Nanobody mutations against a bacterial DUF6036 domain-containing protein

The target, a bacterial DUF6036 domain-containing protein, has this sequence: MLSKDYRDILSDLSNSGAEYLLVGAYALASHGLVRATADIDLWVNPTAANAERVAEALAAFGAPADKFSAATFTELDQVLQIGVAPLRIDILTSVSGLQFGAAWARKVIVDLDGLSVPVLCLDDLATNKRATGRPQDIVDLRWLDDSKS

The starting nanobody, numbered sequentially along its chain, is: QVQLVESGGGSVQAGGSLRLSCVASGDTSRIYEMGWFRQAPGKEREGVAALRPSDGSTYYADSVKGRFTVSLDNAKNTVYLQMNSLKPEDTALYYCAAEDLLRLLLSGGSGFDYWGQGTQVTVSA

Structure prediction before any mutation:
Amino acid sequence: MLSKDYRDILSDLSNSGAEYLLVGAYALASHGLVRATADIDLWVNPTAANAERVAEALAAFGAPADKFSAATFTELDQVLQIGVAPLRIDILTSVSGLQFGAAWARKVIVDLDGLSVPVLCLDDLATNKRATGRPQDIVDLRWLDDSKS
Amino acid sequence: QVQLVESGGGSVQAGGSLRLSCVASGDTSRIYEMGWFRQAPGKEREGVAALRPSDGSTYYADSVKGRFTVSLDNAKNTVYLQMNSLKPEDTALYYCAAEDLLRLLLSGGSGFDYWGQGTQVTVSA
């Protein structure tokens, strides 16, 4: 069940032709793995052409115009938050462990309240989980830790 | 539940080659990564090579780079370890292992969840 704001931003992104992927806890919920989530995380393709479409979508949504421009969405490692708890929308330009083009090719389309939403596949969600909770040196320790079990 | 069965171990002289196979069965959609570990007598178990089926990423221990190759046959749910230019130091019990996708997603996961019984590789000088 999507809030009105979540439905509106997803519709606005689709209407502008923006390429985006639903990620994070809401993506897990859309796959049926978890029950509840508050925030929605949307990973946008950080190309110049797509940044224009993202900016157009946010303007149509009514996001504060002084907080973004198309240039905002061409810079990697950016997060734009819209709204306040408990219903925040996060627009991301990068996701740890993944590249947008490859993740886009593996996407799953999920019906969320009648909307066709592109969602990060489960394997890529796992890769992202690994990368955010496990820096590179933890991977090396995993090899050592597995030797003791 | 995932079951892993290794085969292909044996004895060879130094410089020889062996190919290990690991067949996965059960709920193989649960597999996030598959890999090979080895344990020589009196030593700690160590990682040898691993592969992530979803994107084809591969990983190798420094001691085997250039000599060992991990590969996947998705149609057969089988991971192979091609071992070339074998050395006496490669003598060990070799295990296939797999990491559970859902355990990683839901609880963070910190290791491989499924293990085979092992297949012995012995390399004589």
């Amino acid at each position: 069940m999507l809030s009105k704001d979540y439905r509106d931003i997803l519709s606005d992104l689709s209407n502008s032709g923006a390429e985006y992927l639903l990620v994070g806890a809401y993506a897990l919920a859309s796959h049926g793995l978890v029950r509840a989530t508050a925030d929605i995380d949307l990973w946008v393709n950080p190309t110049a052409a797509n940044a224009e479409r993202v900016a157009e979508a946010l303007a149509a949504f009514g996001a504060p115009a002084d907080k973004f421009s198309a240039a905002t969405f061409t810079e990697l490692d950016q997060v734009l938050q819209i709204g306040v708890a408990p219903l925040r929308i996060d627009i991301l330009t990068s996701v740890s462990g993944l590249q947008f083009g490859a993740a886009w090719a593996r996407k799953v389309i999920v019906d969320l309240d009648g909307l066709s939403v592109p969602v990060l596949c489960l394997d890529d969600l796992a890769t992202n989980k690994r990368a955010t909770g496990r820096p590179q040196d933890i991977v090396d320790l995993r090899w050592l830790d597995d030797s003791k079990s | 539940q995932v079951q892993l069965v290794e085969s292909g171990g044996g004895s060879v002289q130094a410089g020889g080659s062996l190919r290990l196979s690991c067949v996965a069965s059960g709920d193989t959609s649960r597999i996030y990564e598959m890999g090979w570990f080895r344990q020589a007598p009196g030593k700690e178990r160590e990682g040898v090579a691993a592969l992530r089926p979803s994107d084809g990423s591969t990983y190798y221990a420094d001691s085997v780079k250039g000599r060992f190759t991990v590969s996947l046959d998705n149609a057969k749910n089988t991971v192979y370890l091609q071992m070339n230019s074998l050395k006496p130091e490669d003598t060990a019990l070799y295990y296939c292992a797999a990491e559970d996708l859902l355990r990683l997603l839901l609880s963070g996961g910190s290791g491989f969840d499924y293990w085979g019984q092992g297949t012995q590789v012995t390399v004589s000088a």

Every structure, gain and loss described here is a computational estimate rather than a measurement.

What happens with phenylalanine in place of the nanobody's Ile31 (CDR1) and isoleucine in place of Leu104 (CDR3)? The pair is predicted to impair binding. Position 31 only grazes the target's Asp123 with either side chain, while Ile104 keeps the contact with the target's Ala126 and adds Arg130. These contacts do not explain the decline, and the starting design stays.

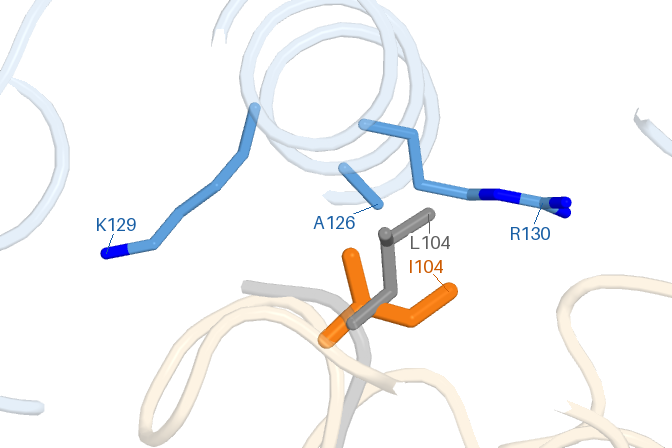
Isoleucine in place of Leu104 near the target's Ala126, Lys129 and Arg130, with the old side chain gray, the new one orange and target residues blue. Only one of the repeated predictions is pictured each time, with dashes for its possible hydrogen bonds; only those that persist from model to model count as bonds in the text.

How does a mutant fare with asparagine in place of Arg52 (CDR2), lysine in place of Glu99 and threonine in place of Leu105 (both CDR3)? It is predicted to be highly deleterious, and no reliable complex emerges. Glu99 formed a salt bridge with the target's Arg130, which lysine would probably repel. Leu105 nestled against the target's helical Leu28, Leu122, Leu125 and Ala126, a greasy patch ill suited to small, polar threonine. Either loss could outweigh moving Arg52's positive charge away from Arg130.

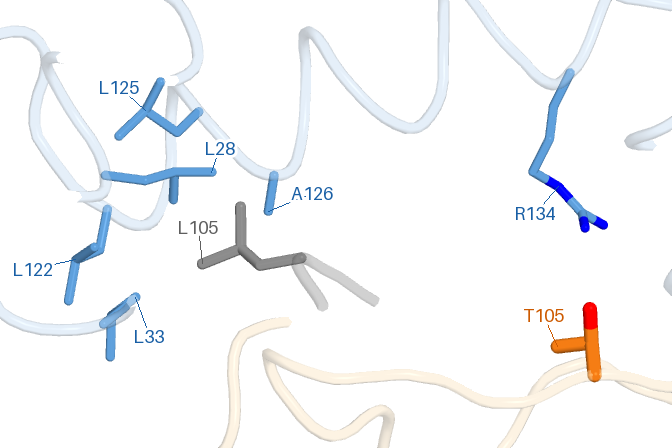
Threonine in place of Leu105, overlaid on the earlier pose, with the target's Leu28, Leu122, Leu125 and Ala126.

What about arginine in place of Glu33 (CDR1), lysine in place of Arg52 and glycine in place of Leu106 (CDR3)? Together they are predicted to impair binding severely, leaving the placement uncertain. Glu33 paired with the target's Arg130 and Arg142, so reversing its charge is a plausible cause. Lysine preserves the charge at 52, and Leu106 only brushed the target's Leu33 and Val34.

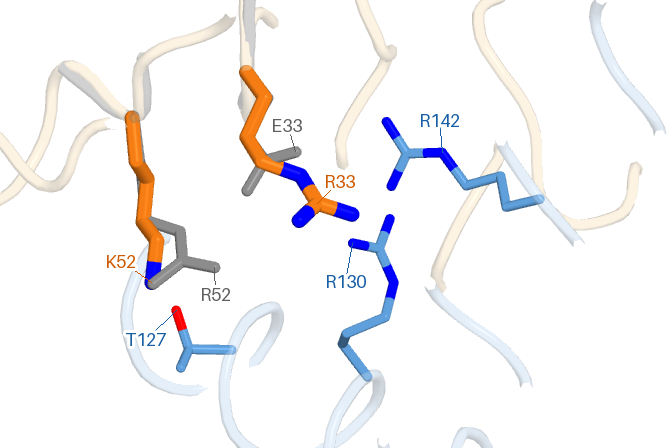
Arginine in place of Glu33 and lysine in place of Arg52, overlaid on the earlier pose, with the target's Thr127, Arg130 and Arg142.

What is the effect of serine in place of Asp55 in CDR2? This single mutation is predicted to be very damaging. Aspartate made only glancing contact with the target's Arg106, and serine makes no lasting contact. A lost electrostatic attraction or an altered loop shape may contribute, but the contacts alone do not account for so large an effect.

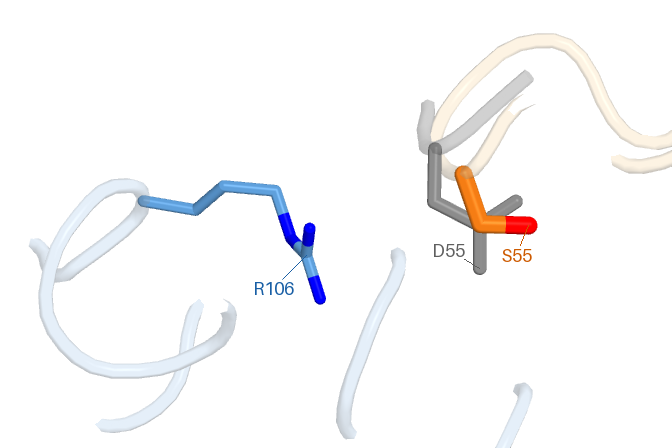
Serine in place of Asp55, with the target's Arg106.

How do methionine in place of Tyr32 (CDR1) and valine in place of Leu105 perform? The combination is predicted to be strongly deleterious, with no dependable binding arrangement. Tyr32 lay against the target's Ala126, Thr127 and Arg130 and hydrogen-bonded to Thr127. Methionine lacks its flat ring, while valine may be too short for the hydrophobic patch that Leu105 filled. The two effects cannot be separated.

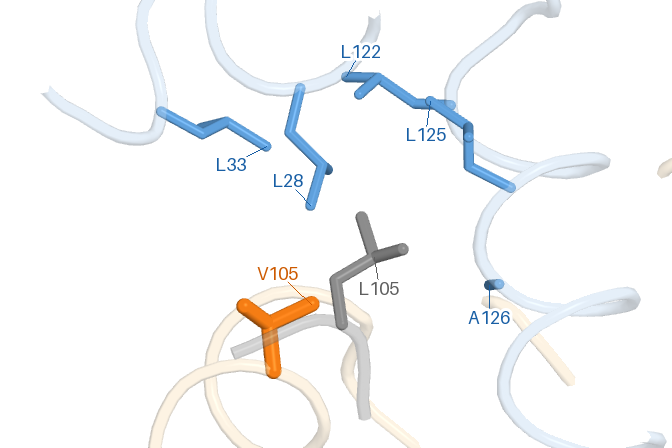
Valine in place of Leu105, overlaid on the earlier pose, with the target's Leu28, Leu122, Leu125 and Ala126.

What follows from serine in place of Arg30 (CDR1), alanine in place of Glu33 and serine in place of Arg103 (CDR3)? This mutant is predicted to impair binding greatly. Positions 30 and 103 have no persistent target contact before or after. Alanine gives up Glu33's salt bridges to the target's Arg130 and Arg142, and the nanobody shifts. The missing acid is the likeliest explanation, though it is not isolated here.

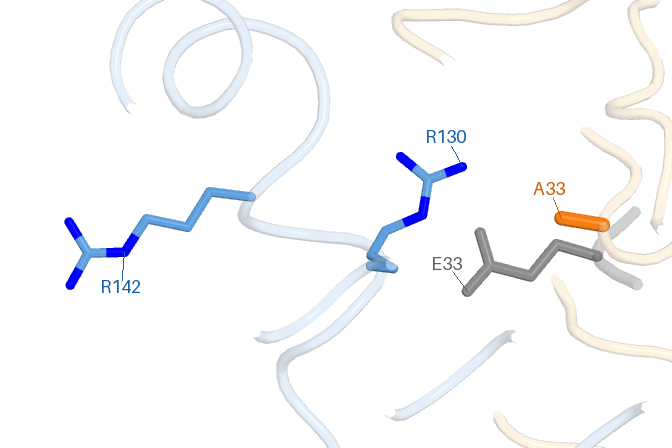
Alanine in place of Glu33, with the target's Arg130 and Arg142.

What do histidine in place of Ser54 (CDR2) and proline in place of Leu101 (CDR3) do? They are predicted to be severely damaging, and the complex cannot be modelled with confidence. Ser54 rested against the target's Asp123, and Leu101 against Leu122 and Asp123. Histidine may crowd this helical surface, while proline shortens the hydrophobic reach and restricts the loop's backbone.

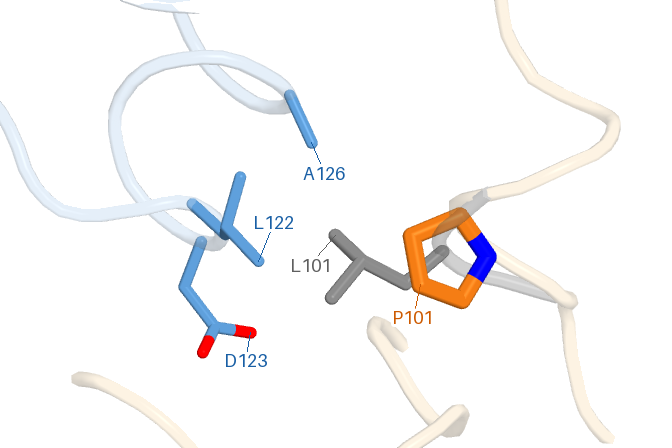
Proline in place of Leu101, overlaid on the earlier pose, with the target's Leu122, Asp123 and Ala126.

What is the result of threonine in place of Glu33, alanine in place of Ser54 and leucine in place of Gly109 (CDR3)? The set is predicted to be highly deleterious, yielding no trustworthy placement. Threonine cannot make Glu33's salt bridges, and alanine removes a hydroxyl beside the target's Asp123. Gly109 made a backbone hydrogen bond with the target's Arg134, possibly in a conformation that leucine disfavors.

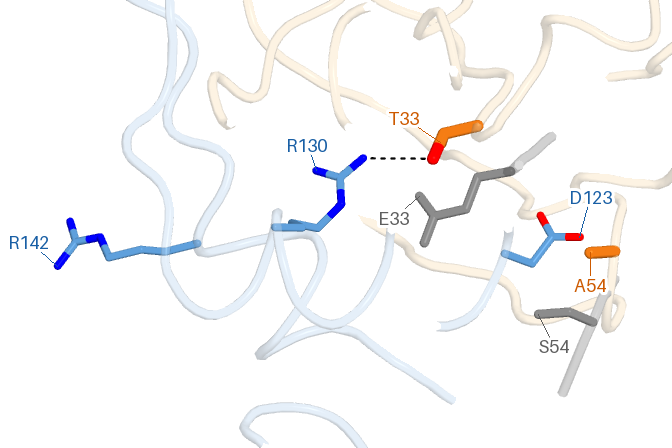
Threonine in place of Glu33 and alanine in place of Ser54, with the target's Asp123, Arg130 and Arg142.

How does the nanobody respond to methionine in place of Tyr59 (CDR2), isoleucine in place of Leu102 (CDR3) and phenylalanine in place of Leu104? The trio is predicted to improve binding. Met59 reaches the target's Trp143, where tyrosine had no stable contact, and Ile102 keeps the contact with the target's Leu33. Phe104 extends beyond the target's Ala126 to Lys129 and Arg130, and its backbone hydrogen-bonds to Lys129. The nanobody also shifts, settling Leu106 against Leu33 and giving Tyr32 a hydrogen bond to the backbone of Thr127. Broader nonpolar contact may explain the gain, though no single mutation can be credited. All three carry forward in the best design so far.

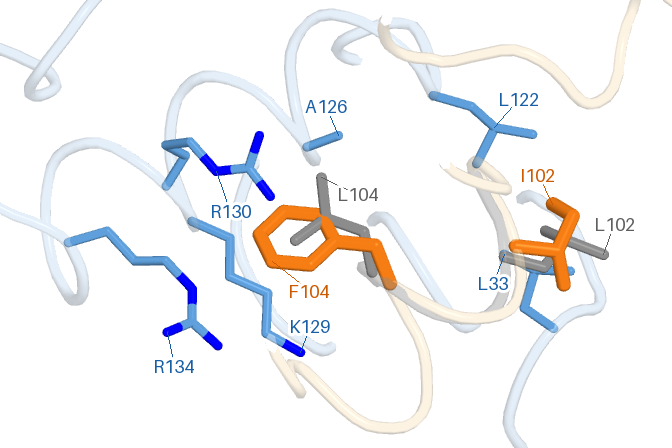
Phenylalanine in place of Leu104 and isoleucine in place of Leu102, with the target's Leu33, Ala126, Lys129 and Arg130.

What does glycine in place of Glu33 do to this design? On its own, it is predicted to impair binding drastically, and no convincing complex remains. Glycine removes the salt bridge to the target's Arg130 and may loosen the backbone. Since the arginine, alanine and threonine mutants also fared badly, the negative charge is probably what matters.

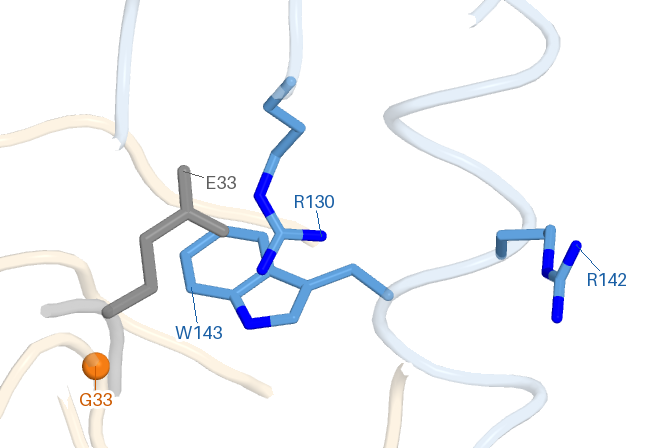
Glycine in place of Glu33, with the target's Arg130, Arg142 and Trp143.

What comes of tyrosine in place of Arg52, aspartate in place of Glu99 and asparagine in place of Ile102? The mutant is predicted to be strongly deleterious, and its placement is unresolved. Tyrosine removes a like charge near the target's Arg130 but adds a rigid ring. Aspartate keeps its charge yet may fall short of Arg130, and asparagine sets a polar group against the target's Leu33. Any of these could contribute.

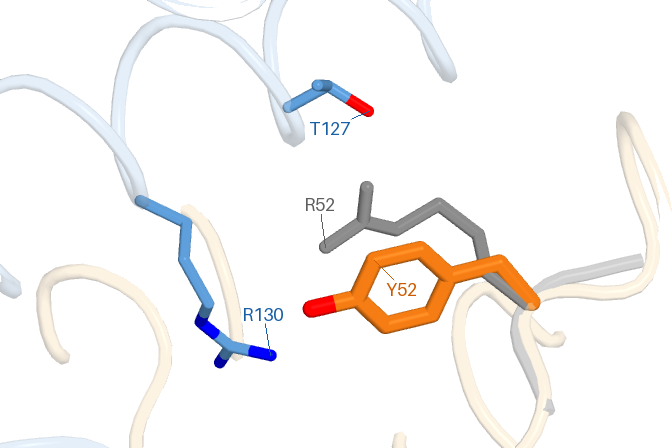
Tyrosine in place of Arg52, overlaid on the earlier pose, with the target's Thr127 and Arg130.

How about tyrosine in place of Ser54, histidine in place of Phe104 and valine in place of Phe112 (CDR3)? These are predicted to be very damaging, with no reliable structure for the complex. Tyrosine may be too bulky beside the target's Asp123, and the smaller, more polar histidine may cover Ala126, Lys129 and Arg130 less well than Phe104. Phe112 has no consistent target contact in the best design so far, but might support the loop.

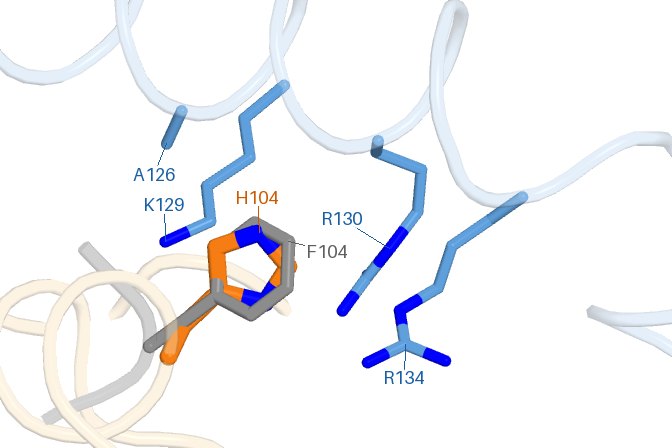
Histidine in place of Phe104, overlaid on the earlier pose, with the target's Ala126, Lys129 and Arg130.

What happens with phenylalanine in place of Tyr32? The mutation is predicted to be beneficial. The hydrogen bonds to the target's Thr127 disappear, but the ring still lies on Ala126 and Thr127 and now meets Arg130 as well. This suggests that the ring's fit matters more than the hydroxyl. Phe32 joins the best design so far.

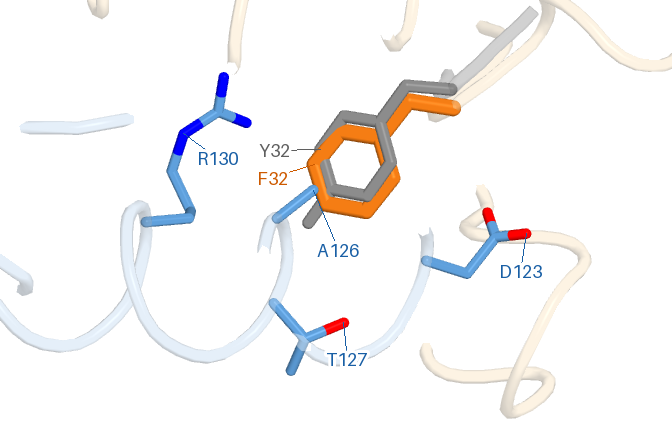
Phenylalanine in place of Tyr32, with the target's Asp123, Ala126, Thr127 and Arg130.

What is the effect of threonine in place of Arg52, tryptophan in place of Leu101 and tyrosine in place of Leu105? Together they are predicted to impair binding severely, leaving the nanobody without a credible placement. Arg52 touched the target's Thr127, which threonine may not reach. Both leucines contacted the target's Leu122, with Leu105 also meeting Leu28, Leu33, Leu125 and Ala126, so large rings may overfill this space.

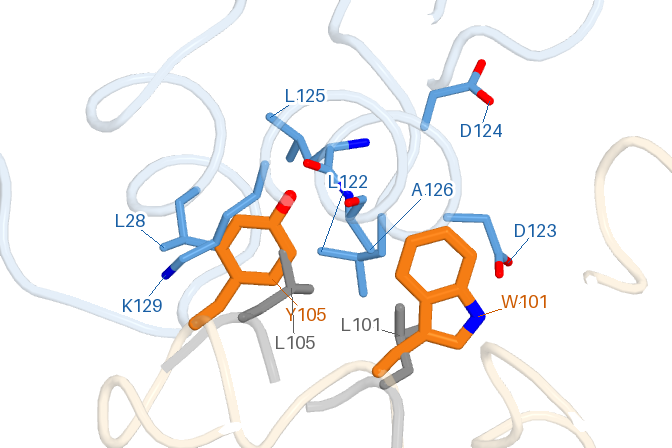
Tyrosine in place of Leu105 and tryptophan in place of Leu101, overlaid on the earlier pose, with the target's Leu28, Leu122, Asp123 and Leu125.

How do valine in place of Ala50 (CDR2) and glutamate in place of Ser107 (CDR3) fare? The pair is predicted to be advantageous, and both are kept. Ala50 sat against the target's Trp143, whereas Val50 only skims Arg142 and Trp143. Glu107 loses serine's faint contact with the target's Lys129. The nanobody's Gly109 gains a backbone hydrogen bond to Arg130, but its Phe37 leaves Trp143 and Leu105 loses a backbone hydrogen bond to Lys129. These mixed changes offer no clear explanation, although extra negative charge may suit this basic surface.

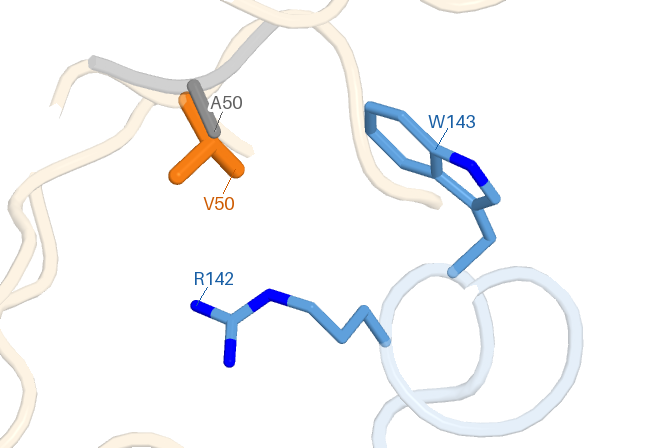
Valine in place of Ala50, with the target's Arg142 and Trp143.

That mutant is the best overall, with a confidently modelled interface and a large predicted improvement over the start. It carries Phe32, Val50, Met59, Ile102, Phe104 and Glu107, and its sequence is: QVQLVESGGGSVQAGGSLRLSCVASGDTSRIFEMGWFRQAPGKEREGVAVLRPSDGSTMYADSVKGRFTVSLDNAKNTVYLQMNSLKPEDTALYYCAAEDLIRFLLEGGSGFDYWGQGTQVTVSA

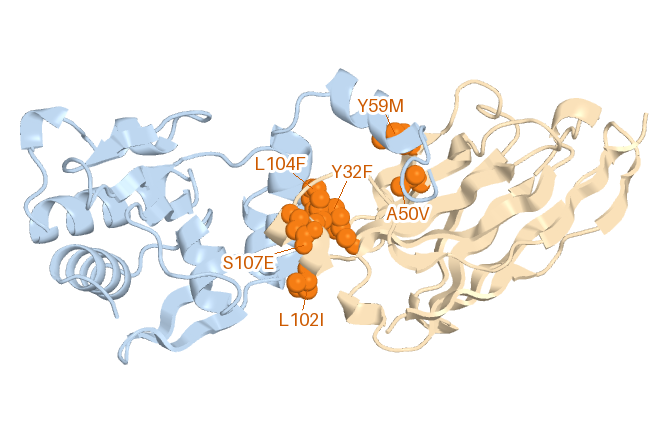
The whole final complex, with the target pale blue, the nanobody pale orange and side chains that differ from the start as orange spheres.

For this target, the predictions favor acidic side chains beside a broad hydrophobic contact. The nanobody's Glu33 and Glu99 pair with the target's Arg130 and Arg142, and Asp55 is worth keeping despite its light contact. Leucines at nanobody positions 101 and 105 cover the helical patch around the target's Leu122, while Ile102 and Leu106 meet Leu33 in a target loop. Phenylalanines at nanobody positions 32 and 104 suit the surface around the target's Ala126, Met59 suits Trp143, and a small serine at 54 fits beside Asp123.

The predictions argue against removing or reversing those negative charges, resizing the leucines at 101 and 105, making 102 or 104 polar, or adding bulk at 54. Replacing Arg52 never came with a gain, despite its like charge near the target's Arg130. The evidence is most direct at 32, 33 and 55, where mutations were tried alone, and the remaining preferences are inferred from contacts and combined mutations.